Editing a minibinder against YtkD

The binder covers a surface of YtkD, a putative 8-oxo-dGTP diphosphatase from Bacillota, made up of a helix near the C-terminus, the loop-rich stretch before it and a neighboring strand. All structures and effects described here are computed by a structural model and remain unverified by experiment.

Target sequence: MKVRFYKHIEDRLLKFAVIVATSGGKWVFCRHKDRNTLECPGGHRERREHILDTAKRELKEETGAIDFHIEPVCAYSVTGRNRVNQSGEETFGMLYFADIKSFRKKLKSEMAEVLLMDNLPVQSDQWTYPEIQPKLIQEVLYREYCD

Starting binder, 70 residues: MEKMSKPEFAELLKNMTQEQLSDAAAAFREFPEQNGDGLGDDEDFEAFIYMLNVFKYIAKALKELRRRRR

Folding the sequences together gives this model.
């Protein structure tokens, strides 16, 4: 499994968006009702949708976010076989950072549970994408605070 | 490694210079290169996550210090 970061990738090549999100100084994670693992909000681009619109839609749908700031961090690719890339071919997504100011009345939605966490999950089996998303969080930390 | 409480760690960071914080951040930035891309081993994974949790607080301290210098 290989993750690579890019300064720019054309919007049409970006198949998904992932949002590293915070609220009140805590990480914002999702747990889908069909799983017991945690992941960053995100999802696949729909037809006739620009990747930023994908990111905003997925953030709202999966977390119930109302007021938030969102900004692009970088494009990235994933190479190697996993549950979302069965062919193992290099696929491209867009990485965002978001700070959520308010949520809809409950943190749980019909499709997902939202968790606010001070610390990241320490065991790999707690993550839906343990070989991908920790590296995305590292890049956001570097880009948003140290760059 | 003994974990420091969040308030104790925050207080420690307030007393660090910009140079000390920058040196710490640089060390944490290089962590994946030193360990490659092997997040499959549970011990390596836990170490990487521990680094990210610490890195978050160091990065926040740097941002706050830079903000105050404006």

The binder lays its third helix across this surface, with its second helix alongside. Each candidate edits the working design, the best binder so far, and is compared with it.

Candidate 1 is F55Y. Binder F55 packs against target L141, Y142 and C146. How would predicted binding shift with this edit?

Result: It would probably stay about the same. Tyrosine keeps target L141 and Y142 but loses C146, so the added hydroxyl seems tolerated without being useful. The edit is not kept.

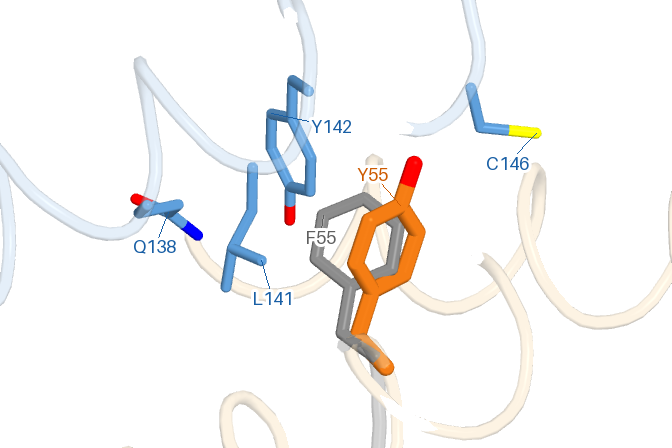
F55Y near target L141, Y142 and C146, with the old side chain gray, the new one orange and target residues blue. Dashes in these pictures mark polar contacts in a single prediction; only those that persist from model to model count as bonds in the text.

Candidate 2 is F45Y/E46D/I49L/A59V. Binder F45 nestles among target V122, Q123, S124, W127, P130 and P134, while I49 meets L120, V122, W127 and P134. Binder E46 grazes target V122 and Q123, and A59 rests on Y145. Does this variant gain or lose predicted affinity?

Result: It loses affinity. Y45 hydrogen-bonds to the target's P130 backbone but packs only on S124 and P130, and L49 gives up target L120. Thinner nonpolar packing may be responsible, though no edit is isolated.

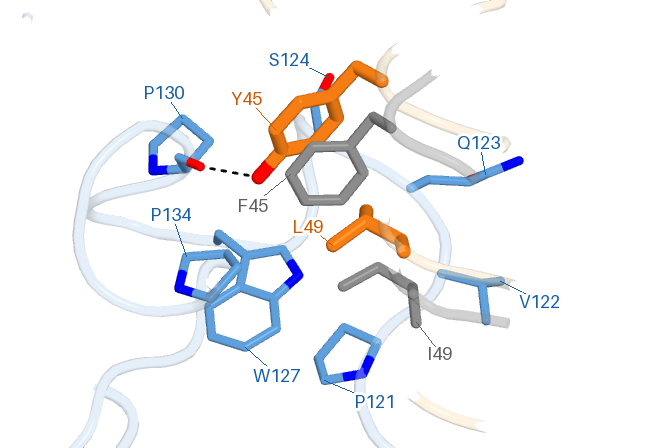
F45Y and I49L near target V122, W127, P130 and P134.

Candidate 3 is R29P/D42F/E46Q/A59N. Binder R29 and D42 hydrogen-bond to target Y142 and S124, respectively. Binder E46 skims target V122 and Q123, and A59 sits on Y145. Is affinity predicted to fall?

Result: Yes, sharply. The model cannot place this binder reliably, so its contacts are unknown. Proline could disrupt the second helix, but that is conjecture.

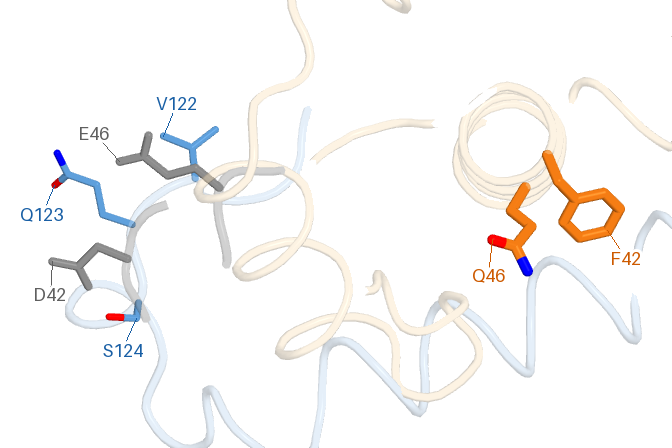
D42F and E46Q, overlaid on the earlier design's pose, near target V122, Q123 and S124.

Candidate 4 is F28K/L39Y/D42V/K60H. Binder D42 bonds to target S124. The others make only glancing contact with the target: F28 with Q138, L39 around E131 and K135, and K60 with G25 and Y145. What is the expected binding outcome?

Result: Probably diminished binding. Again the placement is uncertain, so contacts cannot explain the loss.

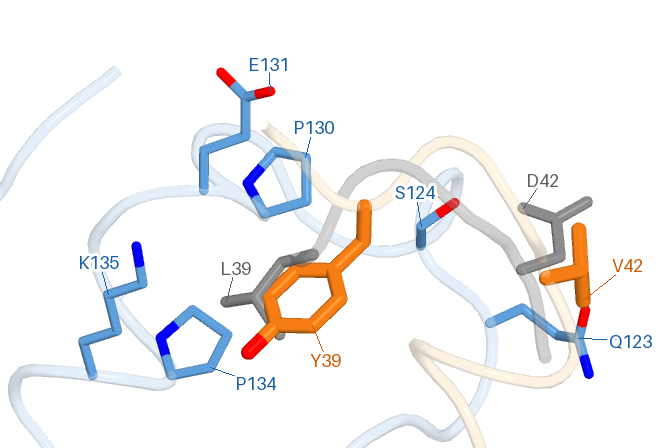
L39Y and D42V near target S124, E131 and K135.

Candidate 5 is F48I. Binder F48 lies against target P134, K135 and Q138. Is predicted binding stronger or weaker?

Result: Weaker. Isoleucine makes no lasting contact with the target, probably because it lacks the ring's reach and flat face.

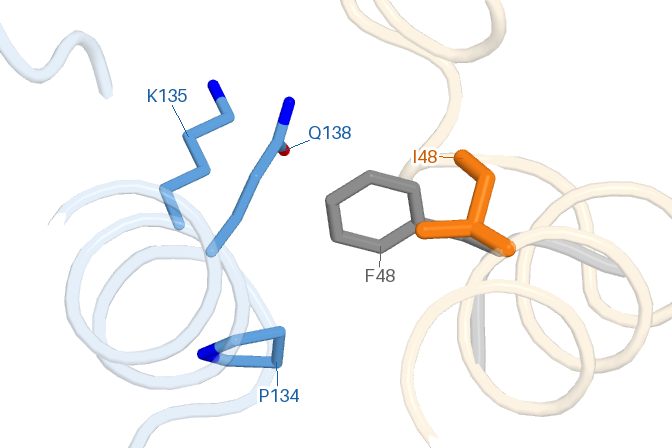
F48I near target P134, K135 and Q138.

Candidate 6 is R29H. Binder R29 both packs against and hydrogen-bonds to target Y142. Is predicted binding gained or reduced?

Result: Gained, by a large margin. H29 packs against target E139 and Y142 and hydrogen-bonds to E139, while its backbone bonds to Q138. The compact polar ring may let the second helix settle closer. R29H enters the working design.

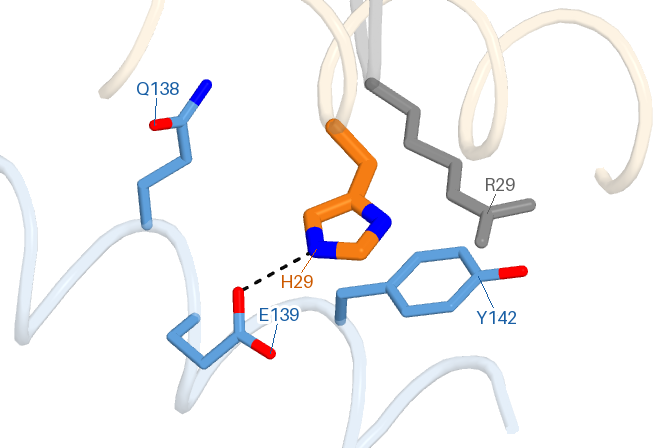
R29H near target Q138, E139 and Y142.

Candidate 7 is P32L/E33N/K60T/K63R. Binder P32 only brushes target Q138, and E33 has no stable contact. Binder K60 and K63 lean on target Y145, with K60 now also bonding to the G25 backbone. How would these edits shift predicted binding?

Result: It would probably strengthen. L32 packs against target Q138, N33 hydrogen-bonds to it, and H29 turns to it from E139. R63 stays on target Y145, while T60 loses the G25 bond. Enclosing Q138 plausibly outweighs the losses, though credit cannot be divided. All four edits join the working design.

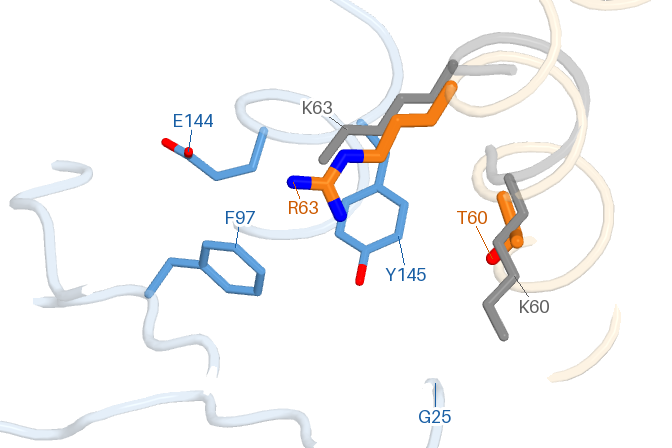
K63R and K60T near target G25, E144 and Y145.

Candidate 8 is A25R/L32I/F45V/E46A. Binder A25 touches target C146, L32 touches Q138, F45 spans the patch around W127, and E46 now hydrogen-bonds to Q123. Does the variant gain or lose predicted affinity?

Result: It loses a great deal. R25 forms a salt bridge with target D147 and I32 stays on Q138, but V45 reaches only S124, and binder H29 lets go of Q138. Either loss could contribute.

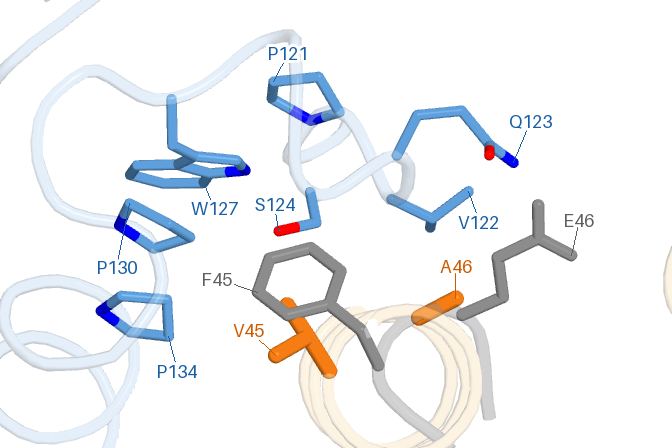
F45V and E46A near target V122, S124, W127 and P134.

Candidate 9 is D42G/L52R/F55V/R63H. Binder D42 bonds to target S124, L52 packs on L120, P134 and Q138, F55 covers L141, Y142 and C146, and R63 rests on Y145. Is affinity predicted to drop?

Result: Yes. R52 hydrogen-bonds to target Q138 and the P134 backbone but leaves L120. Binder V55 retains only target L141, G42 loses its contact, and H63 stays on Y145. The new polar bonds apparently fail to repay these losses.

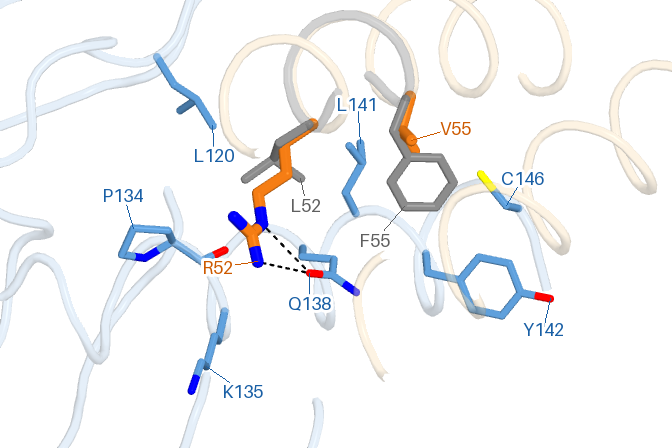
L52R and F55V near target L120, P134, Q138 and L141.

Candidate 10 is F48L. In the working design, binder F48 packs on target P134. What outcome is expected?

Result: Probably diminished binding. Leucine, like isoleucine, fails to hold the target, and binder L39 slips off target E131 and K135. Being hydrophobic seems insufficient here without the ring.

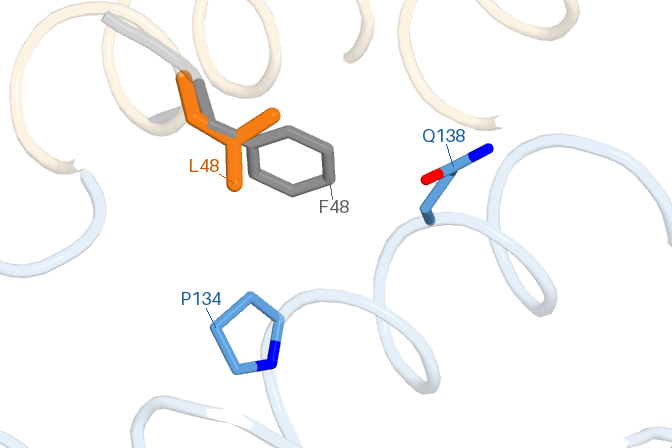
F48L near target P134 and Q138.

Candidate 11 is K6Q/L39N/L52F/R66M. Binder K6 grazes target N119, L39 lies on E131 and K135, L52 meets L120, P134 and Q138, and R66 bonds to the C146 backbone. Is modelled binding stronger or weaker?

Result: Much weaker. F52 reaches target W27, I137 and L141, but binder I49 loses W127 and P134, and N53 loses its bond to the L120 backbone. The other edited residues make little contact. The larger ring may displace its neighbors, though it is not tested alone.

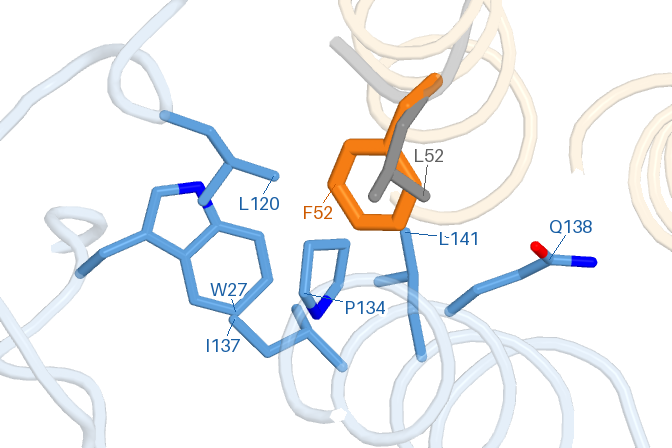
L52F near target W27, L120, I137 and L141.

Candidate 12 is K56H. Binder K56 packs on target W27 and L141 and bonds to the backbones of G25 and D118. Is predicted binding gained or reduced?

Result: Neither; it is about unchanged. Histidine keeps the packing without the bonds, suggesting that they add little. K56 stays.

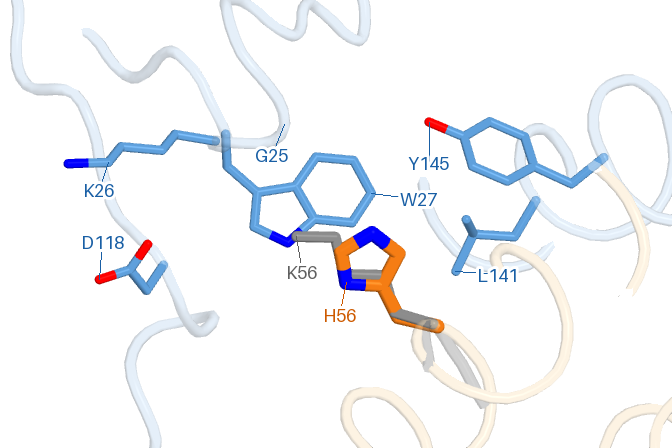
K56H near target G25, W27, D118 and L141.

Candidate 13 is A26K. Binder A26 has no consistent contact with the target. How would predicted binding shift?

Result: It would probably not shift. Lysine reaches target Y142, but a flexible chain at the rim likely earns little. A26 stays.

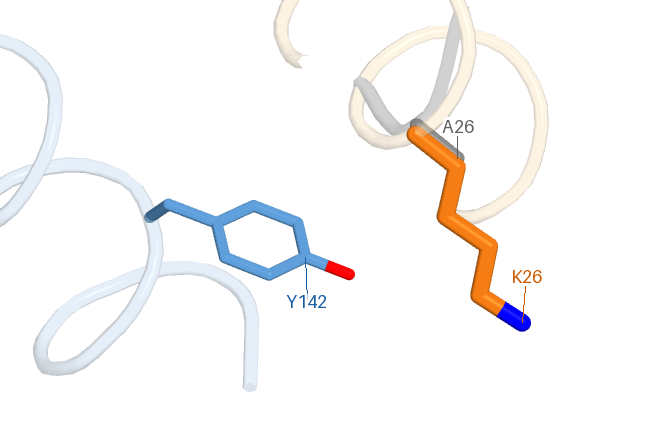
A26K near target Y142.

Candidate 14 is E46L. Binder E46 hydrogen-bonds to target Q123. Does the variant gain or lose predicted affinity?

Result: Neither; affinity is roughly conserved. Leucine packs on target V122 instead, apparently an even trade. E46 stays.

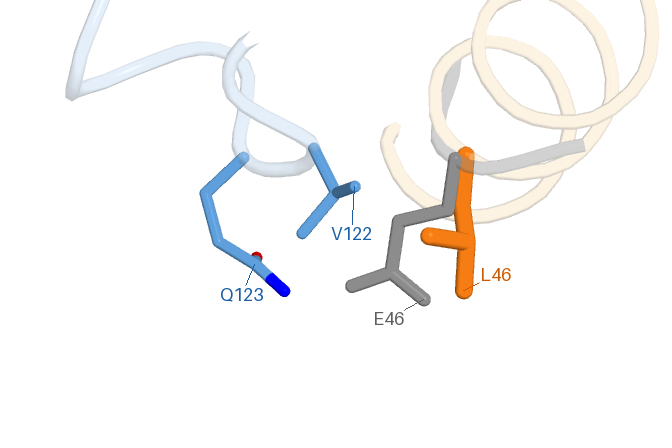
E46L near target V122 and Q123.

Candidate 15 is I49W. Binder I49 sits among target L120, V122, W127 and P134. Is affinity predicted to fall?

Result: Yes, steeply. Tryptophan keeps those partners and adds target I137, but binder F45 loses P134, and L39 loses E131 and K135. The bulky ring probably pries neighboring residues away.

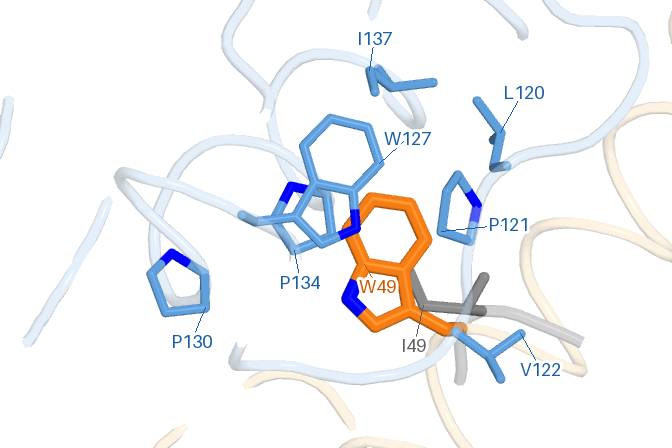
I49W near target L120, W127, P134 and I137.

Candidate 16 is N33D/F45L/E46T/A59E. Binder N33 and E46 bond to target Q138 and Q123, respectively, F45 covers the W127 patch, and A59 rests on Y145. What is the expected outcome?

Result: Probably greatly diminished binding. T46 bonds to the target's V122 backbone, but L45 loses V122, Q123 and W127. Binder D33 and H29 lose their bonds to target Q138, and E59 scarcely reaches Y145. The damage is likely shared.

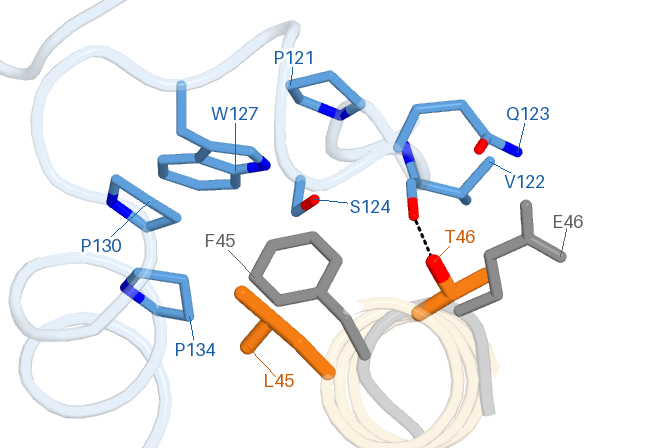
F45L and E46T near target V122, Q123, W127 and P134.

The best design overall is candidate 7, carrying R29H/P32L/E33N/K60T/K63R. It is predicted to bind far better than the start, with a confidently modelled interface.

Final binder: MEKMSKPEFAELLKNMTQEQLSDAAAAFHEFLNQNGDGLGDDEDFEAFIYMLNVFKYIATALRELRRRRR

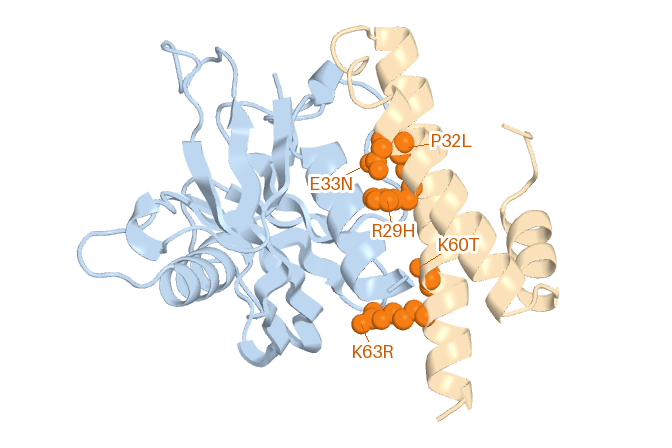
The final complex, with the target pale blue, the binder pale orange and side chains changed from the start as orange spheres.

The predictions favor a closely fitted nonpolar core on the binder's third helix: F45, F48, I49 and L52 over target L120, V122, W127 and P134, with an aromatic residue at 55 over target L141 and Y142. On the second helix they favor histidine at 29, the clearest single gain, joined by L32 and N33 around target Q138. Binder positions 26, 46 and 56 tolerate the single edits tried.

The predictions disfavor aliphatic replacements for F48 and tryptophan at 49. Every candidate that changes binder D42, F45 or L52 also fares worse, though always with other edits present. This target appears to reward side chains that fit without displacing their neighbors, more than ones that simply touch more of its surface.